Changing a nanobody against uracil-DNA glycosylase

Target, bacterial uracil-DNA glycosylase: MAMLINLTAVKYCAFCKYWWDPACQYIKPNINTQWYIEPSGRCRCIKRGTDTLANQTCQNYICKIEL

Starting nanobody binder, numbered sequentially along its chain: DVQLVESGGGLVQAGGSLRVSCAASGRTDSIDFMGWFRQAPGKEREFVAAILWSDGSTYYADSVKGRFTISRDSAKNTVYLQMNSLKPEDTAVYYCAAVNLDISPSGNYRDLYNYWGQGTQVTVSS

The two are predicted to dock like this:
């Protein structure tokens, strides 16, 4: 189920440039810094080499969204 | 910069096969992954397949799994989409796209892919 969150308040994998979601299927923009995420999404993190959930965090986080 | 040129589109009968190609030129050493999208008239552009350049990992849209295969020739900086068991609903303009992870997306999230080709028409007749 999609969640609405503020991009600036989190460091979720779903917004990380290294989280390989090539279809961009697990995030959708709303207004300003508000975004929908699908927290059950699972993709490969290319820095870790393993899959993570959309709402996990890691030390290699770099946001792929420019505001 | 990077330029992408698609080729290999055409007319094919339902149940047939077609291979489209995307040649990358310019600063291609910066490409992290490439993919294919398609857009039928009056519809939104949809993701088809992607390939991670470093290790060849692939990802497919559910609508094409088992029928389409994405592959690469890293020596030629070229990506291929082999399309088998084609259906009329596969009719679309097929676009190649590429991502350099060192470049921030534009200010528009919807443009996560940095580079796009001009497209190649694929038409599947019944």
């Amino acid at each position: 189920m999609a969640m609405l969150i503020n991009l600036t308040a989190v460091k979720y994998c779903a917004f990380c440039k290294y989280w390989w979601d090539p279809a961009c299927q697990y995030i959708k923009p709303n207004i300003n810094t508000q975004w929908y995420i699908e927290p059950s999404g699972r993709c490969r993190c290319i820095k870790r080499g393993t899959d993570t959930l959309a709402n996990q965090t890691c030390q290699n986080y770099i946001c792929k969204i420019e505001l | 910069d990077v330029q992408l040129v698609e080729s290999g589109g055409g007319l094919v009968q339902a149940g047939g096969s077609l291979r489209v190609s995307c040649a990358a030129s310019g600063r291609t050493d910066s490409i992290d992954f490439m993919g294919w999208f398609r857009q039928a008239p009056g519809k939104e552009r949809e993701f088809v397949a992607a390939i991670l350049w470093s290790d060849g990992s692939t990802y497919y849209a559910d609508s094409v799994k088992g029928r389409f295969t994405i592959s690469r020739d890293s020596a030629k900086n070229t990506v291929y989409l082999q399309m088998n068991s084609l259906k009329p609903e596969d009719t679309a303009v097929y676009y190649c796209a590429a991502v350099n992870l060192d470049i921030s997306p534009s200010g528009n999230y919807r443009d996560l892919y940095n580079y796009w080709g001009q497209g190649t028409q694929v038409t599947v007749s019944s």

All structures and binding outcomes here are computed predictions, not laboratory measurements.

Problem: Would the D102E, S104T and N108R variant hurt the binder's predicted grip on the target?

Solution: No, modelled binding holds about steady. In the binder's CDR3 loop, Thr104 gives up serine's contact with target Glu66, while positions 102 and 108 make little or no contact before or after. The starting design remains the baseline, the best design so far.

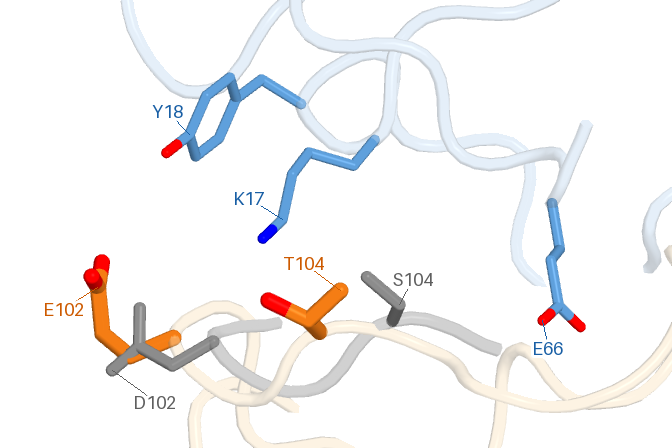
S104T and D102E near target Lys17, Tyr18 and Glu66, with old side chains gray, new ones orange and target residues blue. Each close-up shows one of several predicted models, with close polar atoms joined by dashes; the description keeps to bonds found in a majority of the models.

Problem: Should the combination L52E, S106G and Y109S be avoided?

Solution: Yes, predicted binding drops sharply. In the baseline, binder Leu52 in CDR2 rests against target Trp20 and Ile46, and binder Tyr109 against target Ile27, Pro29 and Trp35. The variant cannot be placed reliably, but a charge and a small polar group probably suit these hydrophobic patches poorly.

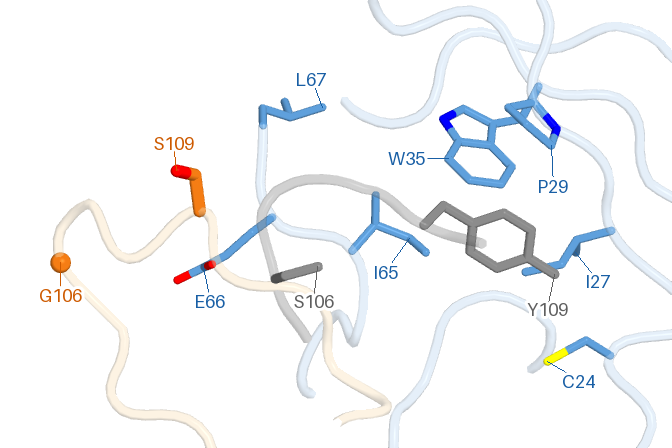
Y109S and S106G overlaid on the baseline pose, near target Ile27, Pro29, Trp35 and Glu66.

Problem: If you tried L52F, Y59G and G107S, what outcome would you anticipate?

Solution: A decline in predicted binding, with an uncertain pose. Binder Tyr59 in CDR2 lies against target Trp20 and Pro22 and hydrogen-bonds to target Gln25. Glycine has no side chain to do either, though the other changes may share the blame.

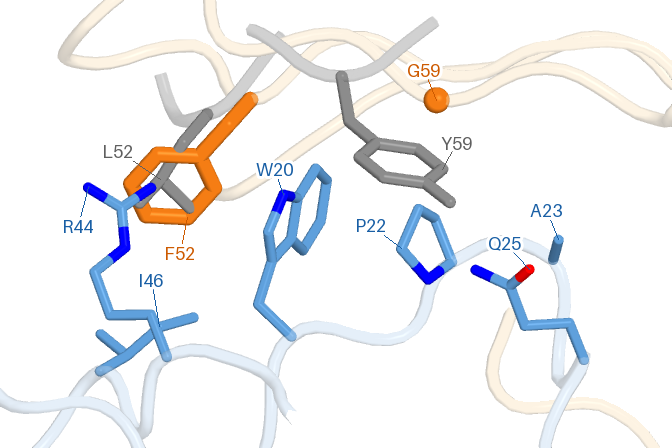
L52F and Y59G near target Trp20, Pro22, Gln25 and Ile46.

Problem: Do S57Y, L101W and Y113M push affinity up or down?

Solution: Far down, in the prediction. Baseline Leu101 touches target Lys17 and makes a backbone hydrogen bond to it, while binder Tyr113 hydrogen-bonds to the backbone of target Pro22. Methionine lacks tyrosine's hydroxyl and the new rings may crowd the interface, but there is no dependable pose to check.

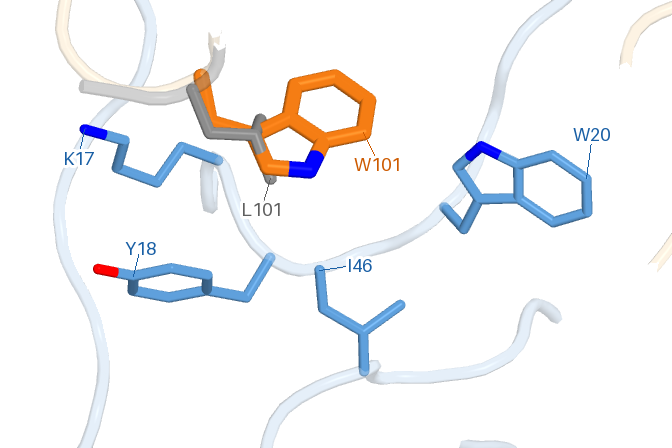
L101W overlaid on the baseline pose, near target Lys17, Tyr18, Trp20 and Ile46.

Problem: Would I51P, L52A and S104Y hurt the binder's grip?

Solution: Yes, predicted binding weakens greatly, and the arrangement becomes unclear. Alanine probably cannot fill the space that binder Leu52 occupies against target Trp20 and Ile46. Proline next door may also distort the binder's CDR2 backbone.

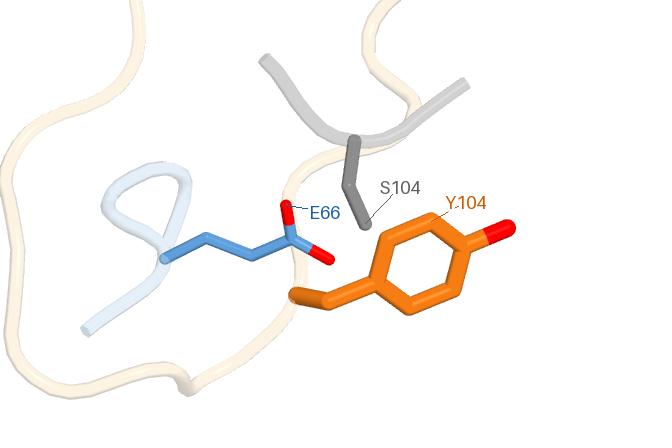
S104Y overlaid on the baseline pose, near target Glu66.

Problem: Should the combination Y59H, S106R and N108Y be avoided?

Solution: No, it boosts predicted binding. Binder His59 keeps tyrosine's contacts with target Trp20 and Pro22 and its hydrogen bond to Gln25. Binder Arg106 settles against the oppositely charged target Glu66, which serine only grazes. Where asparagine has no lasting contact, binder Tyr108 meets target Lys17 and Pro22 and hydrogen-bonds to the target backbone at Trp19 and Asp21. The added CDR3 contacts plausibly help, although no change is tested alone. All three enter the baseline.

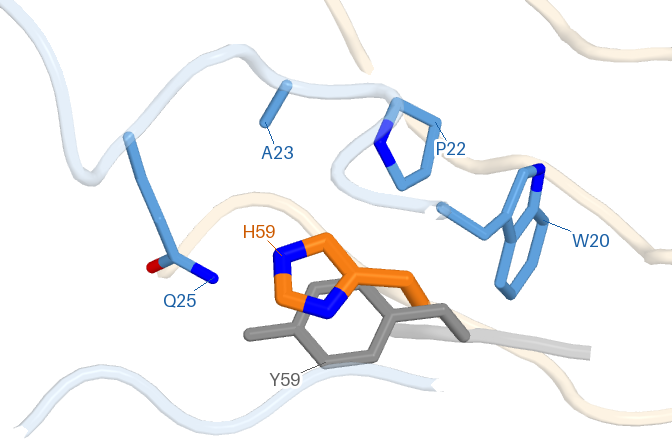
Y59H near target Trp20, Pro22, Ala23 and Gln25.

Problem: What would you anticipate from F33Y, Y108H and Y113V?

Solution: A steep decline in predicted binding, with no trustworthy pose. Binder Phe33 in CDR1 sits against target Trp20, where an added hydroxyl may fit badly. Histidine may also be too short to reproduce the hydrogen bonds of binder Tyr108.

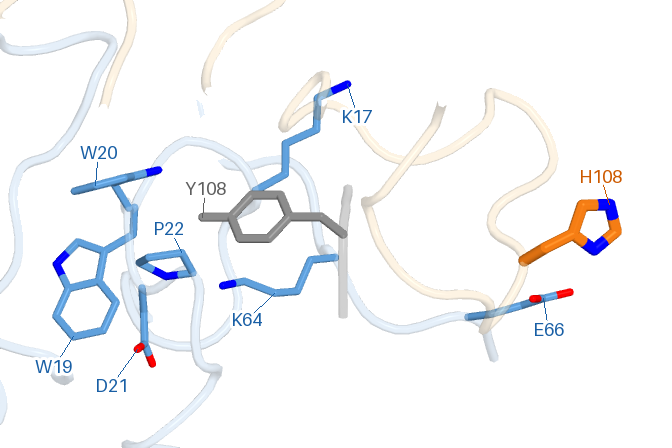
Y108H overlaid on the baseline pose, near target Lys17, Trp19, Asp21 and Pro22.

Problem: In your opinion, do L52Y, H59F and G107D move affinity up or down?

Solution: Predicted affinity goes far down. Binder Tyr52 still meets target Trp20 and Ile46, but binder Phe59 cannot hydrogen-bond to target Gln25, and binder Asp107 finds no stable partner. The pose shifts, and binder Arg106 loses target Glu66. Keeping rings against Trp20 is apparently not enough.

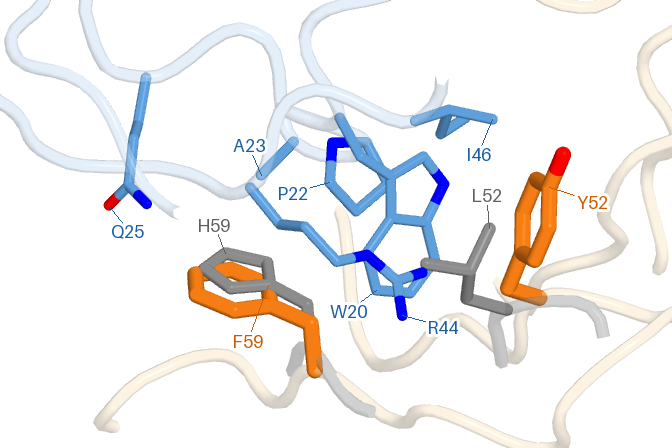
H59F and L52Y near target Trp20, Pro22, Gln25 and Ile46.

Problem: Would the L52E, S104T and Y108L variant loosen the binder's hold?

Solution: Yes, computed binding is much weaker. The pose is unresolved, but glutamate would bring a charge beside target Trp20 and Ile46. Leucine's side chain also cannot replace the hydrogen bonds from binder Tyr108 to the target backbone.

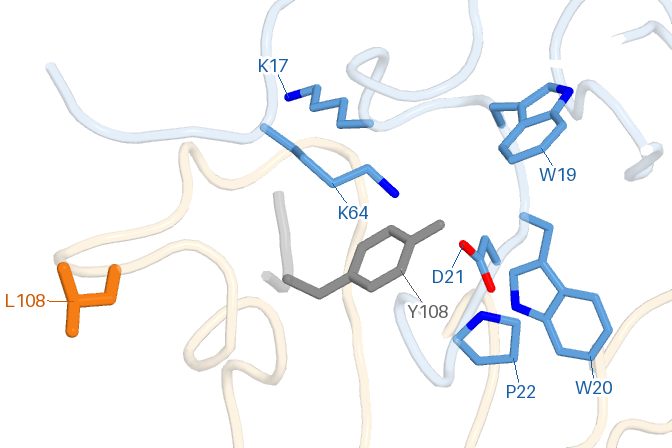
Y108L overlaid on the baseline pose, near target Lys17, Trp19, Asp21 and Pro22.

Problem: Should F33N be avoided?

Solution: Yes, predicted binding drops. Binder Asn33 still touches target Trp20 and adds a hydrogen bond to it, while binder Tyr108 trades its bonds to target Trp19 and Asp21 for contact with Cys24 and Ile27. This lone change suggests that phenylalanine's nonpolar ring is worth more here than a hydrogen bond.

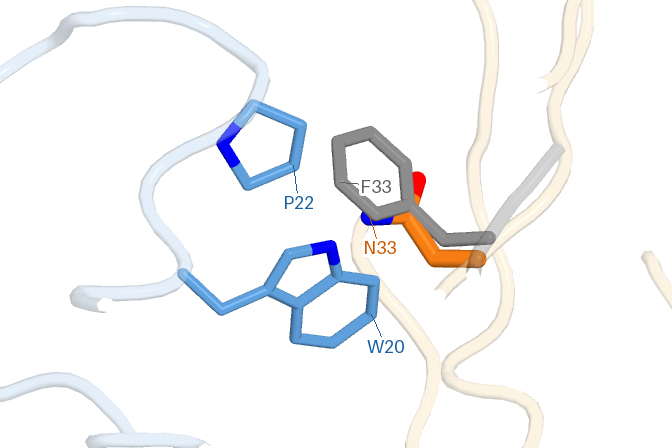
F33N near target Trp20 and Pro22.

Problem: If you tried F33M, S57I and G107D, what would you expect?

Solution: A large decline in modelled binding, without a reliable placement. Binder Phe33 and Ser57 both adjoin target Trp20, so losing a ring and adding a branched side chain may spoil that fit. Replacing binder Gly107 could also restrict the CDR3 backbone.

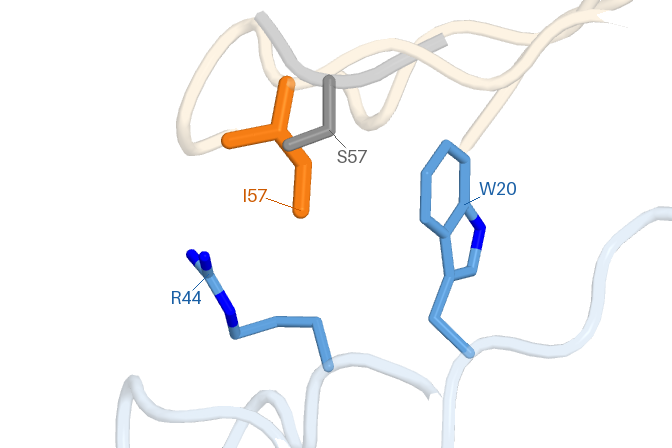
S57I near target Trp20 and Arg44.

Problem: Does A50D push affinity up or down?

Solution: Sharply down, by prediction. Binder Asp50 in CDR2 keeps alanine's contacts with target Trp20 and Pro22 and gains a hydrogen bond to Trp20, but binder His59 loses its bond to target Gln25. Burying a charge against these rings probably costs more than the new bond repays.

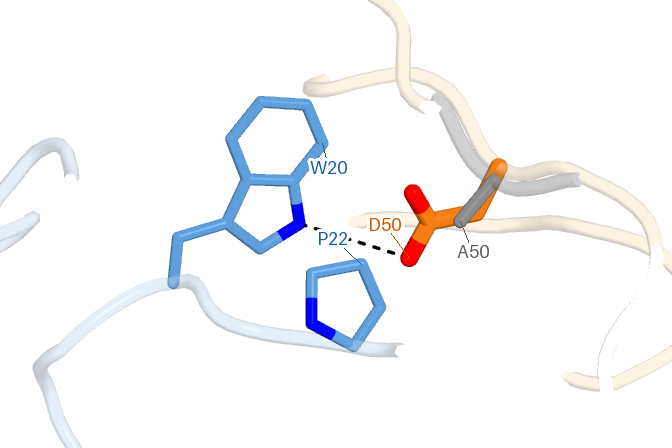
A50D near target Trp20 and Pro22.

Problem: Would H59Y, S104L and Y113A hurt the binder's grip?

Solution: Yes, predicted binding weakens greatly. Binder Tyr59 and Leu104 preserve the hydrogen bonds to target Gln25 and Lys17, respectively. Binder position 113 loses a faint touch on target Pro22, and binder Ser57 leaves target Trp20. These modest differences do not explain so large a drop.

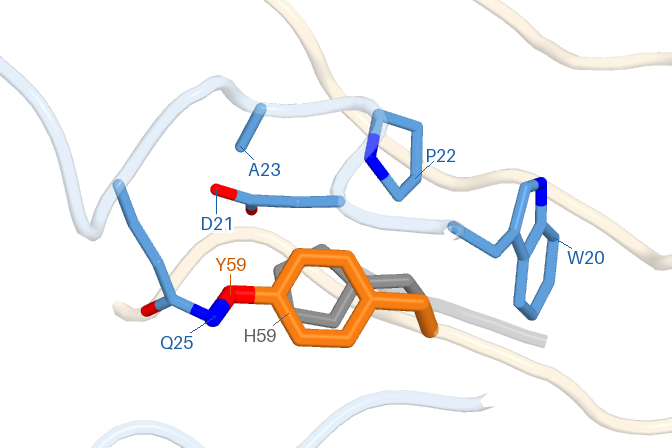
H59Y near target Trp20, Pro22 and Gln25.

Problem: Should I103K be avoided?

Solution: No, it improves predicted binding. Neither isoleucine nor lysine at this CDR3 position holds a contact with the target, so the effect may come through loop shape. Binder Arg106 gains target Ile65, binder Gly107 forms a backbone-to-backbone hydrogen bond with target Lys64, and binder Phe33 regains target Pro22. Binder Ser104 loses its bond to target Lys17, and binder Tyr108 releases target Trp19 and Asp21, now lying by Ile27 and Trp35. I103K joins the baseline.

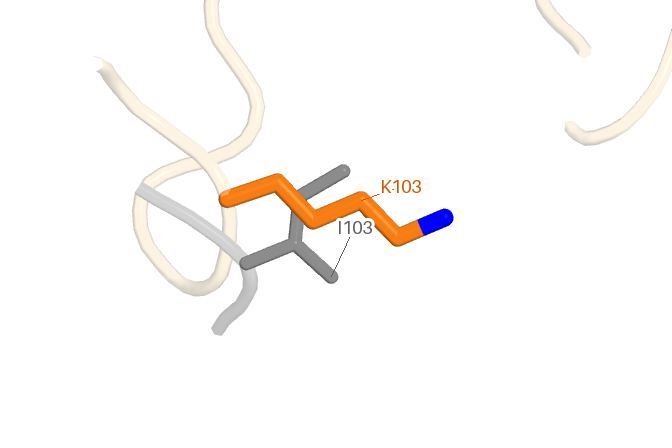
I103K, with no target residue close enough to be drawn.

Problem: What outcome would you anticipate from D32E, L52E and R106S?

Solution: A severe decline in predicted binding, with the pose in doubt. Binder Arg106 lies along target Lys64, Ile65 and Glu66, a stretch serine is unlikely to span. Binder Glu52 again puts a charge at a hydrophobic contact, so either change could be responsible.

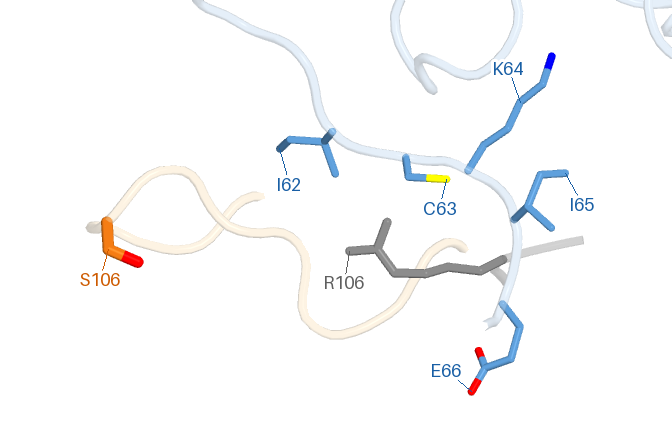
R106S overlaid on the baseline pose, near target Lys64, Ile65 and Glu66.

Problem: Would you say F33T moves affinity up or down?

Solution: Computed affinity goes far down. Binder Thr33 touches and hydrogen-bonds to target Trp20 but lacks phenylalanine's contact with Pro22. The binder shifts, and its Arg106 loses target Lys64, Ile65 and Glu66. As with asparagine, a small polar group seems a poor substitute for the ring.

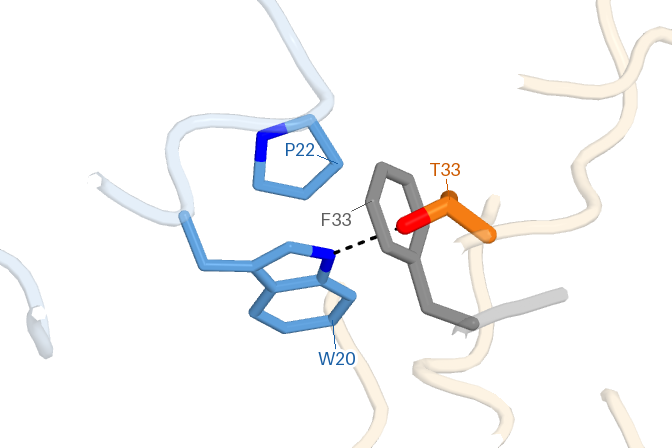
F33T near target Trp20 and Pro22.

Problem: Would the A50I, L52E and Y113W variant hurt the binder's hold?

Solution: Yes, binding is expected to weaken greatly, and no clear pose emerges. Binder Ile50 may crowd target Trp20 and Pro22, with Glu52 of the binder adding a charge nearby. Tryptophan may also fail to reproduce the hydrogen bond from binder Tyr113 to the target's Pro22 backbone.

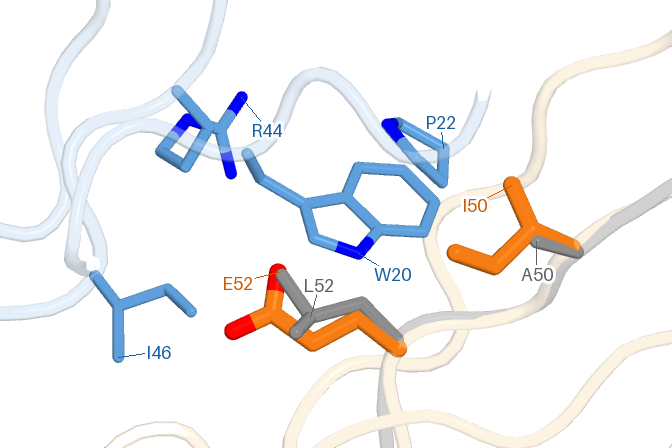
A50I and L52E overlaid on the baseline pose, near target Trp20, Pro22, Arg44 and Ile46.

Problem: Should Y108G be avoided?

Solution: Yes, predicted binding falls steeply. Binder Tyr108 covers target Cys24, Ile27, Lys28, Pro29 and Trp35 and hydrogen-bonds to the Ile27 backbone, and glycine keeps none of this. Binder Tyr109 takes over part of the patch, apparently too little to compensate, while binder Arg106 loses target Lys64 and Ile65.

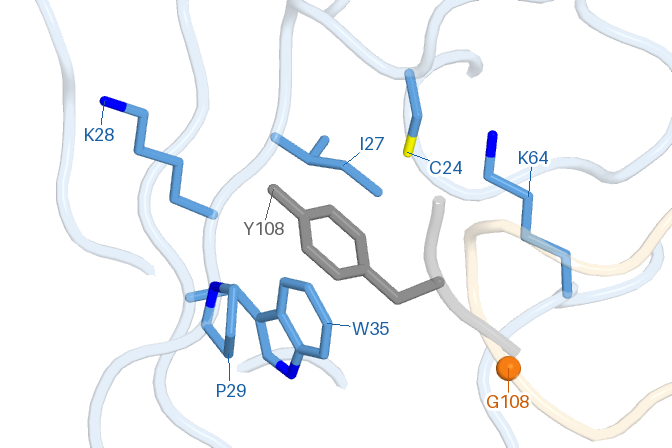
Y108G near target Cys24, Ile27, Lys28, Pro29 and Trp35.

The best design overall carries Y59H, I103K, S106R and N108Y. It is predicted to bind far better than the start, with moderate confidence in its modelled interface.

Final sequence: DVQLVESGGGLVQAGGSLRVSCAASGRTDSIDFMGWFRQAPGKEREFVAAILWSDGSTHYADSVKGRFTISRDSAKNTVYLQMNSLKPEDTAVYYCAAVNLDKSPRGYYRDLYNYWGQGTQVTVSS

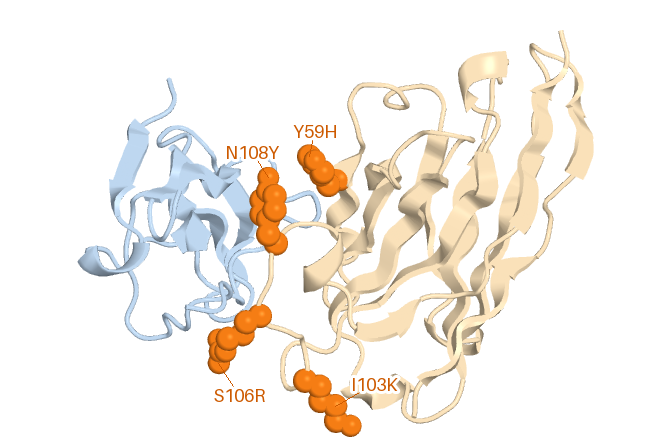
The whole final complex, with the target pale blue, the binder pale orange and side chains that differ from the start as orange spheres.

The predictions favor a close, largely nonpolar fit around target Trp20 and Pro22, built from binder Phe33, framework Phe47, Ala50 and Leu52. Single changes support phenylalanine at 33 and a small, uncharged residue at 50. Leucine also looks preferable at 52, though it is only ever replaced alongside other changes. Binder position 59 appears to suit a ring that can hydrogen-bond to target Gln25, and binder Asp55 adds a salt bridge to target Arg44.

In the binder's CDR3, the predictions favor tyrosine at 108 against the target patch around Ile27, Pro29 and Trp35, and lysine over isoleucine at 103, despite its lack of direct contact. With less direct support, they favor a long, positive Arg106 and a flexible Gly107 beside the target stretch from Lys64 to Glu66, binder Leu101 at target Lys17, and binder Tyr113 bonded to the target's Pro22 backbone. They argue against removing the ring at 108 and against swapping the nonpolar residues around target Trp20 for acidic or small polar ones, even when the swap adds a hydrogen bond.